# Minibinder replacements against a blue copper domain protein

The target was a blue (type 1) copper domain-containing protein from Nitrospirillum.

Target sequence: MPSHKAFFALVMAAGMTTVFVAGQGQAATIVVIEKDRALAPTHLQIVQGDTVVFRNEDGMPHRLTLRAAGRTWSLDIQRQGQERTQDFAEAGHIDVMCDFHPQMTMTIDVVKDIPGQAPGRY

Starting binder: SQDEEDGKRLAKAYIIFEETDDDNALVEILTVVMSNPYIKGFVFAGGDNLTDDELIEEVEKYLKENGFLQ

The predicted pose of the binder on its target:
Amino acid sequence: MPSHKAFFALVMAAGMTTVFVAGQGQAATIVVIEKDRALAPTHLQIVQGDTVVFRNEDGMPHRLTLRAAGRTWSLDIQRQGQERTQDFAEAGHIDVMCDFHPQMTMTIDVVKDIPGQAPGRY
Amino acid sequence: SQDEEDGKRLAKAYIIFEETDDDNALVEILTVVMSNPYIKGFVFAGGDNLTDDELIEEVEKYLKENGFLQ
Repeated sequence: MPSHKAFFALVMAAGMTTVFVAGQGQAATIVVIEKDRALAPTHLQIVQGDTVVFRNEDGMPHRLTLRAAGRTWSLDIQRQGQERTQDFAEAGHIDVMCDFHPQMTMTIDVVKDIPGQAPGRY
Repeated sequence: SQDEEDGKRLAKAYIIFEETDDDNALVEILTVVMSNPYIKGFVFAGGDNLTDDELIEEVEKYLKENGFLQ
């Protein structure tokens, strides 16, 4: 973990203590679910440096191909329960599809900053 | 025919996969199955929610019934 912060606020109502923890926003890890030959969510907005984990919750294998600005690449095939990780260092629009299921698609928009949004929001 | 060529291609990938558990062989199996309507119809006749093992069992059955495996 490159960094983390916590803060603590006390609420004194009827003898009750409320604790909340806010982590300092750095690179986030977001999980995309592959189930029923679909990707969830179908659209994702993330910040540069975020990581996406694609998790196959289907019994059948999936292989995801990503396309960005004239560049196309495929992740290793995912058998049941397997995850594949993709880091997104550059801002831009990414199309994602399964090689075996043409309707199994999503989009990822990678932005430099999401004003007023905590990491992990989607 | 294209079906005969696809059957031979599938049999080769199936044999490699069964011997080695190789991911590239699994990709090849799926590529052939999903691109050939006749093979796809056979493999998924009982439904689309197959596990890896069920998929391979249906592929083996197809190959044996159509003379690509003994």

All structures and binding outcomes here were computed, with no affinity measurements behind them.

## Around target Pro61 and Phe100

The first candidate changed binder Leu26 to Gly and Asp52 to Gln. Leu26, in helix 2, had rested against target Pro61, Ile77 and Arg79; Asp52, in helix 4, had touched target Pro61 and shared a backbone hydrogen bond with target Gly59. The calculation strongly disfavored the pair, so the starting design remained the template. No reliable complex emerged, possibly because glycine removed a hydrophobic anchor and loosened the helix, though neither replacement was tested alone.

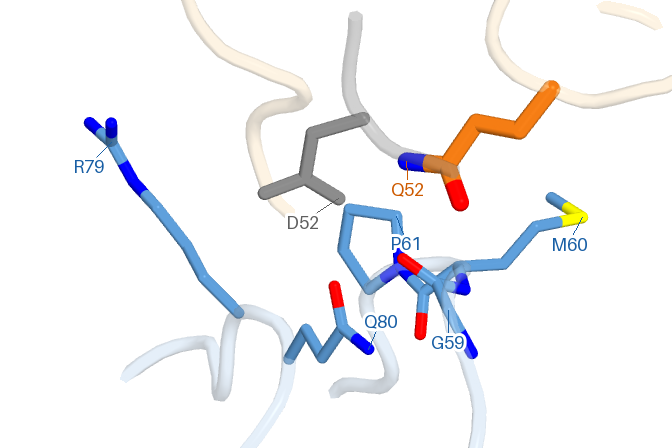
Asp52 to Gln, overlaid on the template's pose, with the old side chain gray, the new one orange, and target Gly59, Pro61 and their neighbors blue. Each close-up shows one of several predicted models, with close polar atoms joined by dashes; some don't hold up in repeat predictions, and the text doesn't count them.

Next came Met34 to Phe in helix 2, where methionine had leaned on target Phe100. This candidate was predicted to bind better and became the template. The ring reached target Met60 and His101 as well as Phe100, suggesting that a broad, rigid side chain covered this largely nonpolar patch more fully.

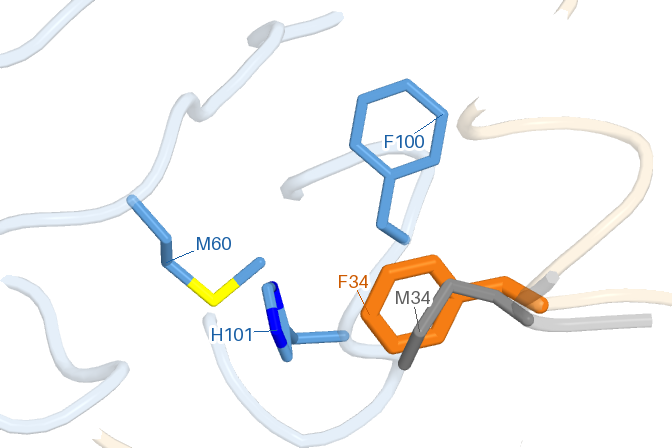
Met34 to Phe, with target Met60, Phe100 and His101.

Phe34 to Met, at that same patch, was then combined with Val43 to Ile, a helix 3 position without lasting target contact. Predicted binding was far worse. Met34 only grazed target Phe100 and His101, and Ile43 formed no stable contact. Losing the ring probably mattered, but the drop exceeded the earlier gain, so Ile43 may have contributed.

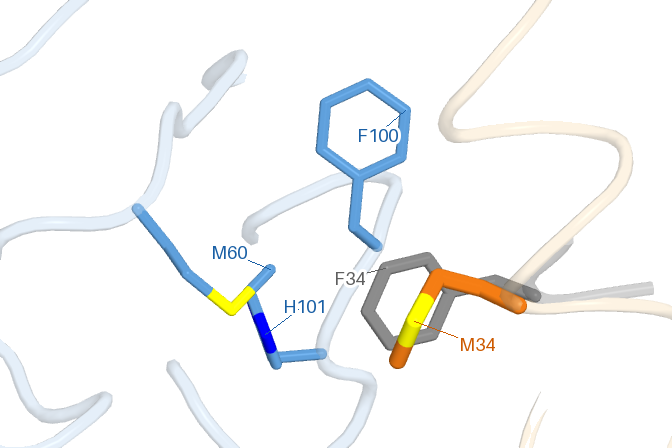
Phe34 to Met, with target Met60, Phe100 and His101.

## The target's arginines and Ile77

Binder loop residue Asn49, hydrogen-bonded to target Arg37, was changed to Asp. The replacement was predicted to be harmful. Asp49 did form a salt bridge with that arginine, but an exposed ion pair may not repay the cost of shedding water.

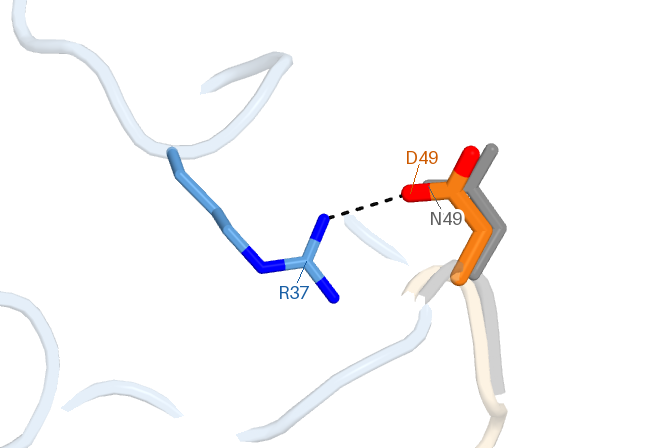
Asn49 to Asp, beside target Arg37.

Leu26 to Lys altered the side chain lying against target Pro61, Ile77 and Arg79. This candidate was strongly disfavored by the calculation and had no dependable binding mode. A positive charge probably suited neither the nonpolar surface nor the nearby arginine.

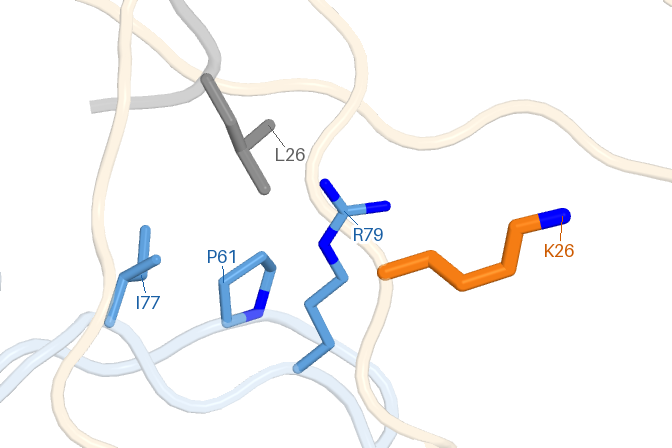
Leu26 to Lys, overlaid on the template's pose, with target Pro61, Ile77 and Arg79.

Its helix 2 neighbor Val27, which touched target Arg63 and Ile77, became Ser. The candidate was predicted to bind far worse. Ser27 still met target Ile77 and hydrogen-bonded to target Arg63 through both backbone and side chain. Binder Thr31 also bonded to that arginine, and Asp48 paired with target Arg37. However, Leu26 lost target Pro61, and Phe34 lost target Met60 and His101. The polar gains apparently could not make up for the lost packing.

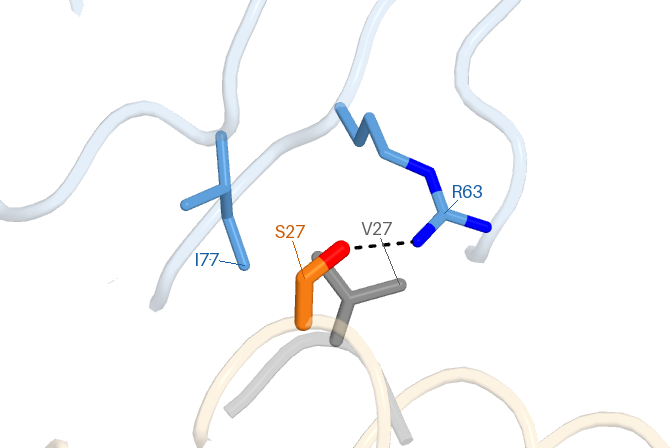
Val27 to Ser, with target Arg63 and Ile77.

In helix 1, Phe17 to Tyr added a hydroxyl to a ring lying against target Arg79. The calculation disfavored it. Tyr17 kept the packing and added a hydrogen bond to the arginine, so the contacts did not explain the result.

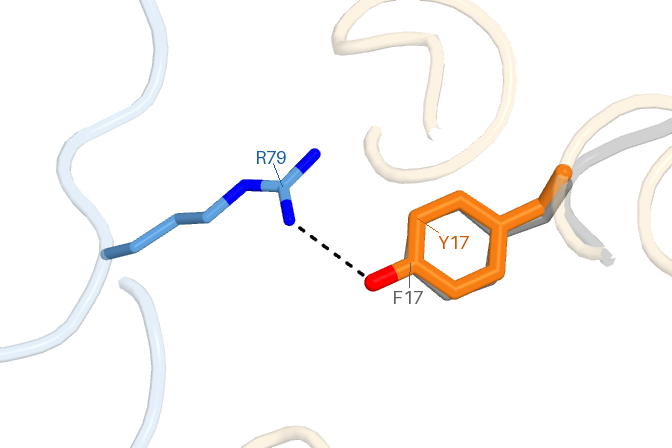
Phe17 to Tyr, beside target Arg79.

Phe17 to Asp exchanged the same ring on target Arg79 for a short acid. Binding was predicted to be much worse, and the binder could not be placed with confidence. Together with the tyrosine result, this suggested that the site preferred a plain nonpolar face to a polar partner.

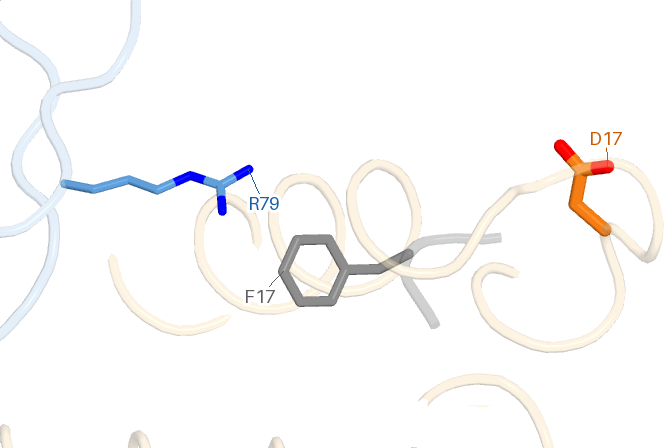
Phe17 to Asp, overlaid on the template's pose, beside target Arg79.

## Binder helix 2 and the loops

Leu30, which lay against target Pro61 and Phe100, was changed to Val. The replacement was predicted to be very harmful, leaving no convincing complex. Valine is shorter and less comfortable in a helix, so it may have failed to span these residues.

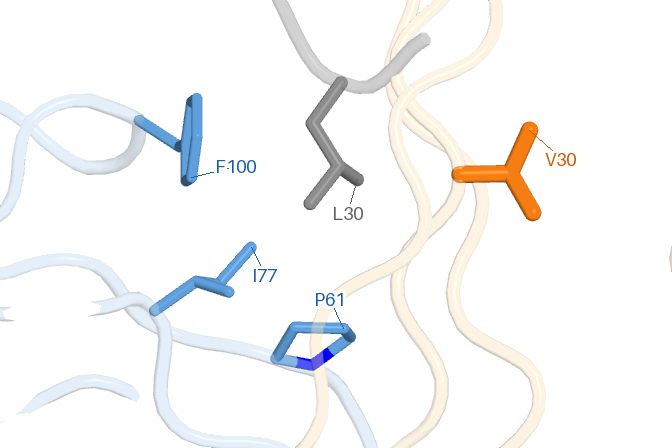
Leu30 to Val, overlaid on the template's pose, with target Pro61, Ile77 and Phe100.

Another candidate combined Asp23 to Phe with Asp52 to Trp. Asp23, in helix 2, had touched target Ile77 and formed a salt bridge with target Arg79, while Asp52 had met target Gly59 and Pro61. The pair was heavily disfavored by the calculation, and its placement was uncertain. The lost charge pairing, crowding by the large rings, or both could have been responsible.

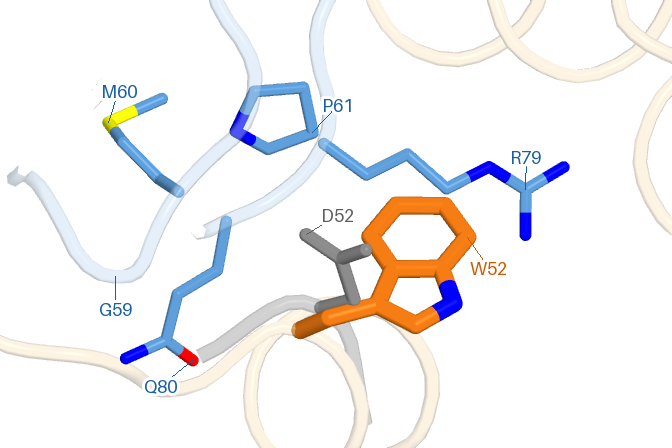
Asp52 to Trp, overlaid on the template's pose, with target Gly59, Pro61 and Arg79.

Two loop replacements followed, Asp21 to Glu and Thr51 to Gln. Asp21 had held target Arg79 through a backbone hydrogen bond and a salt bridge; Thr51 had only brushed target Gly59. Predicted binding fell sharply, with no trustworthy arrangement of the chains. Either longer side chain might have upset its loop's fit.

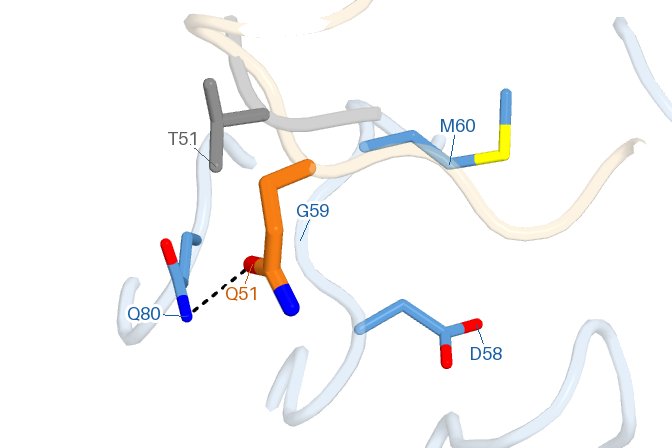
Thr51 to Gln, with target Asp58, Gly59, Met60 and Gln80.

Val27 to Met lengthened the side chain on target Arg63 and Ile77. The calculation strongly disfavored this candidate. Met27 kept those partners and reached target Phe100, and Asp48 gained a salt bridge to target Arg37, but Leu26 again lost target Pro61. As with serine, departing from valine's shape may have shifted how helix 2 sat.

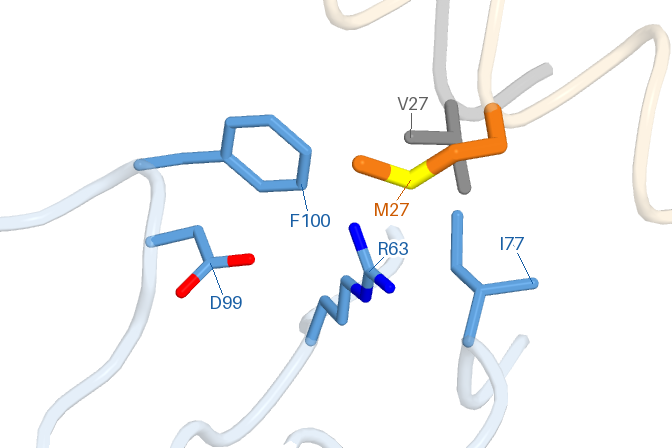
Val27 to Met, with target Arg63, Ile77, Asp99 and Phe100.

## Binder helix 1 and the surface around target Met60

Ile15 to Glu was paired with Phe34 to Lys. Ile15, in helix 1, had no persistent target contact, whereas Phe34 had covered target Met60, Phe100 and His101. The pair was predicted to be very harmful, and no reliable complex was found. Lysine probably matched that patch poorly, although Glu15 could also have disturbed the binder's fold.

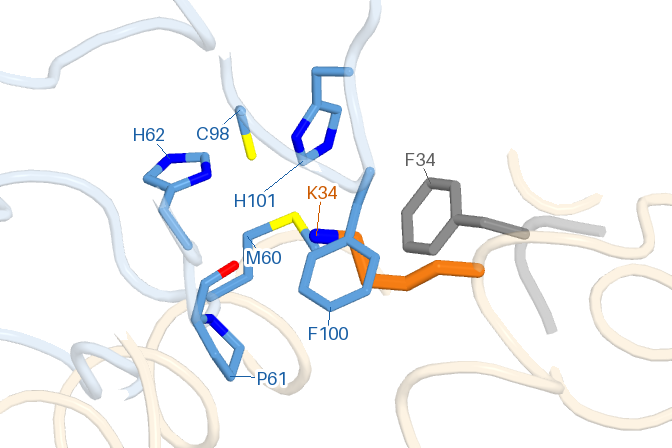
Phe34 to Lys, overlaid on the template's pose, with target Met60, Phe100 and His101.

Tyr14 to Phe came together with Asp52 to Leu. Tyr14, in helix 1, had no lasting target partner, and Asp52 had engaged target Gly59 and Pro61. This candidate was predicted to bind far better, and both replacements entered the template. Leu52 kept the backbone bond and the proline contact while also reaching target Arg79, and binder Leu55 settled against target Met60. Phe14 still made no steady contact. Wider nonpolar packing by helix 4 was a plausible reason, but an effect of Phe14 within the binder could not be excluded.

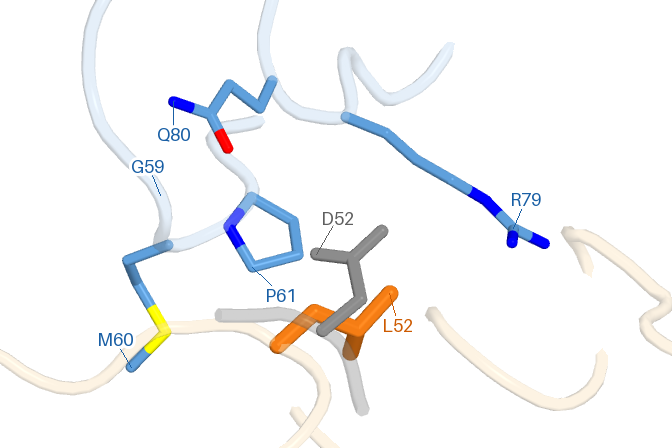
Asp52 to Leu, with target Gly59, Met60, Pro61 and Arg79.

## Target Arg63, Arg79 and Phe100

On this template, Asp22 to Tyr was combined with Val27 to Asn. Loop residue Asp22 had skimmed target Arg79, and Val27 had rested on target Arg63 and Ile77. The calculation strongly disfavored the combination. Tyr22 remained marginal, while Asn27 kept target Ile77 and, along with Thr31, hydrogen-bonded to target Arg63. Leu30 gained target Ile77, but Leu26 lost target Pro61 and Leu50 lost its backbone bond with target Met60. The pattern resembled the other Val27 replacements, though Tyr22 may have played a part.

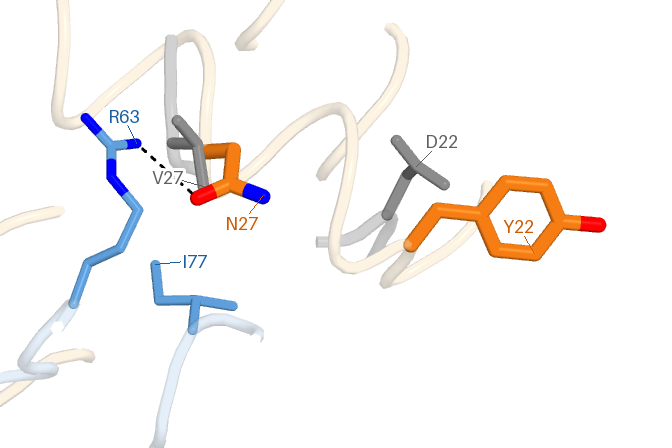
Val27 to Asn, made together with Asp22 to Tyr, with target Arg63 and Ile77.

Asp21 to Glu was next paired with Asp48 to Met. Asp21 had been salt-bridged and backbone-bonded to target Arg79, while loop residue Asp48 had scarcely reached target Arg37. Much worse binding was predicted. Met48 lay against target Arg37, but Glu21 kept only the backbone bond, and Phe17 lost its contact with target Arg79. The longer acid may have disrupted the arrangement around that arginine, although Glu21 was never tested alone.

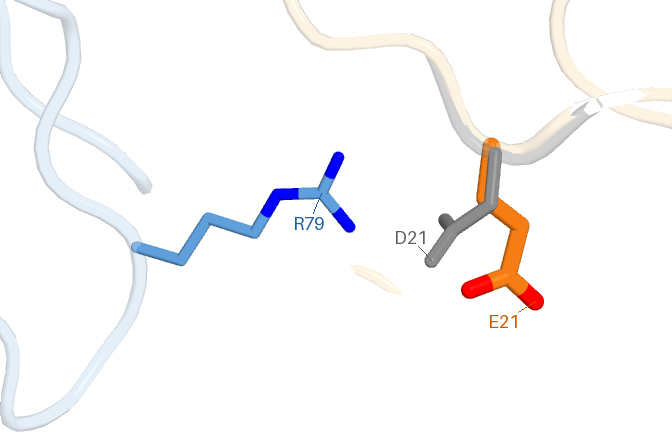
Asp21 to Glu, beside target Arg79.

Phe34 to Ile put a branched aliphatic group in place of the ring on target Met60, Phe100 and His101. The candidate was predicted to bind worse. Ile34 touched only target Phe100; elsewhere, Leu50 gained packing against target Met60 and Asn49 lost its bond to target Arg37. Like methionine, isoleucine seemed to lack the breadth to cover the patch.

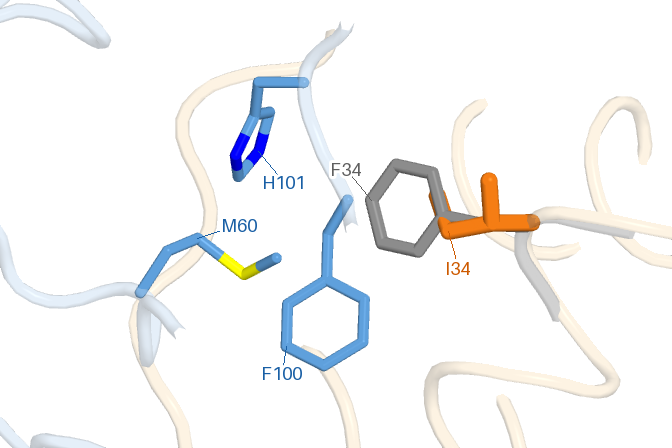
Phe34 to Ile, with target Met60, Phe100 and His101.

## The whole interface

The best design carried Tyr14 to Phe, Met34 to Phe and Asp52 to Leu. It was predicted to bind far better than the start, with a confidently modelled interface.

Final binder: SQDEEDGKRLAKAFIIFEETDDDNALVEILTVVFSNPYIKGFVFAGGDNLTLDELIEEVEKYLKENGFLQ

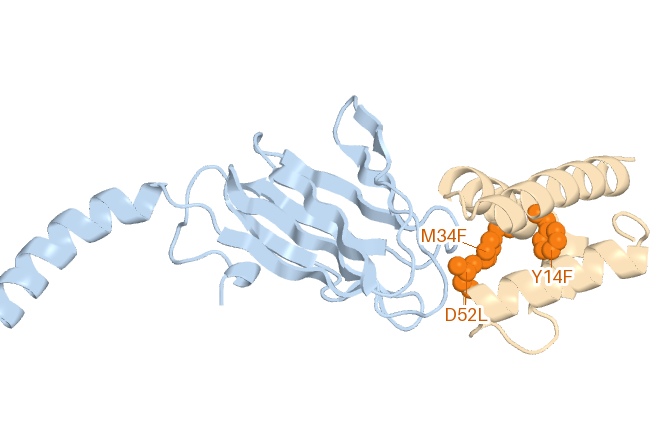
The final complex, with the target pale blue, the binder pale orange and the side chains that differ from the start as orange spheres.

The predictions favored a closely fitted nonpolar face on binder helix 2: Leu26 and Leu30 over target Pro61, compact Val27 against target Arg63 and Ile77, and aromatic Phe34 across target Met60, Phe100 and His101. Around target Arg79, they favored keeping the plain ring of Phe17 and the short acids Asp21 and Asp23, although the acids were changed only in paired replacements. Along target Gly59 to Pro61, the preferred design had backbone hydrogen bonds from Leu50 and Leu52, with packing from Phe44, Leu52 and Leu55; Leu52 was assessed only alongside Phe14. Neutral Asn49 was preferred to an acid beside target Arg37.

The calculations argued against shrinking or charging the hydrophobic anchors, lengthening Val27, or adding hydrogen bonds and salt bridges to the target's arginines at the expense of nonpolar fit.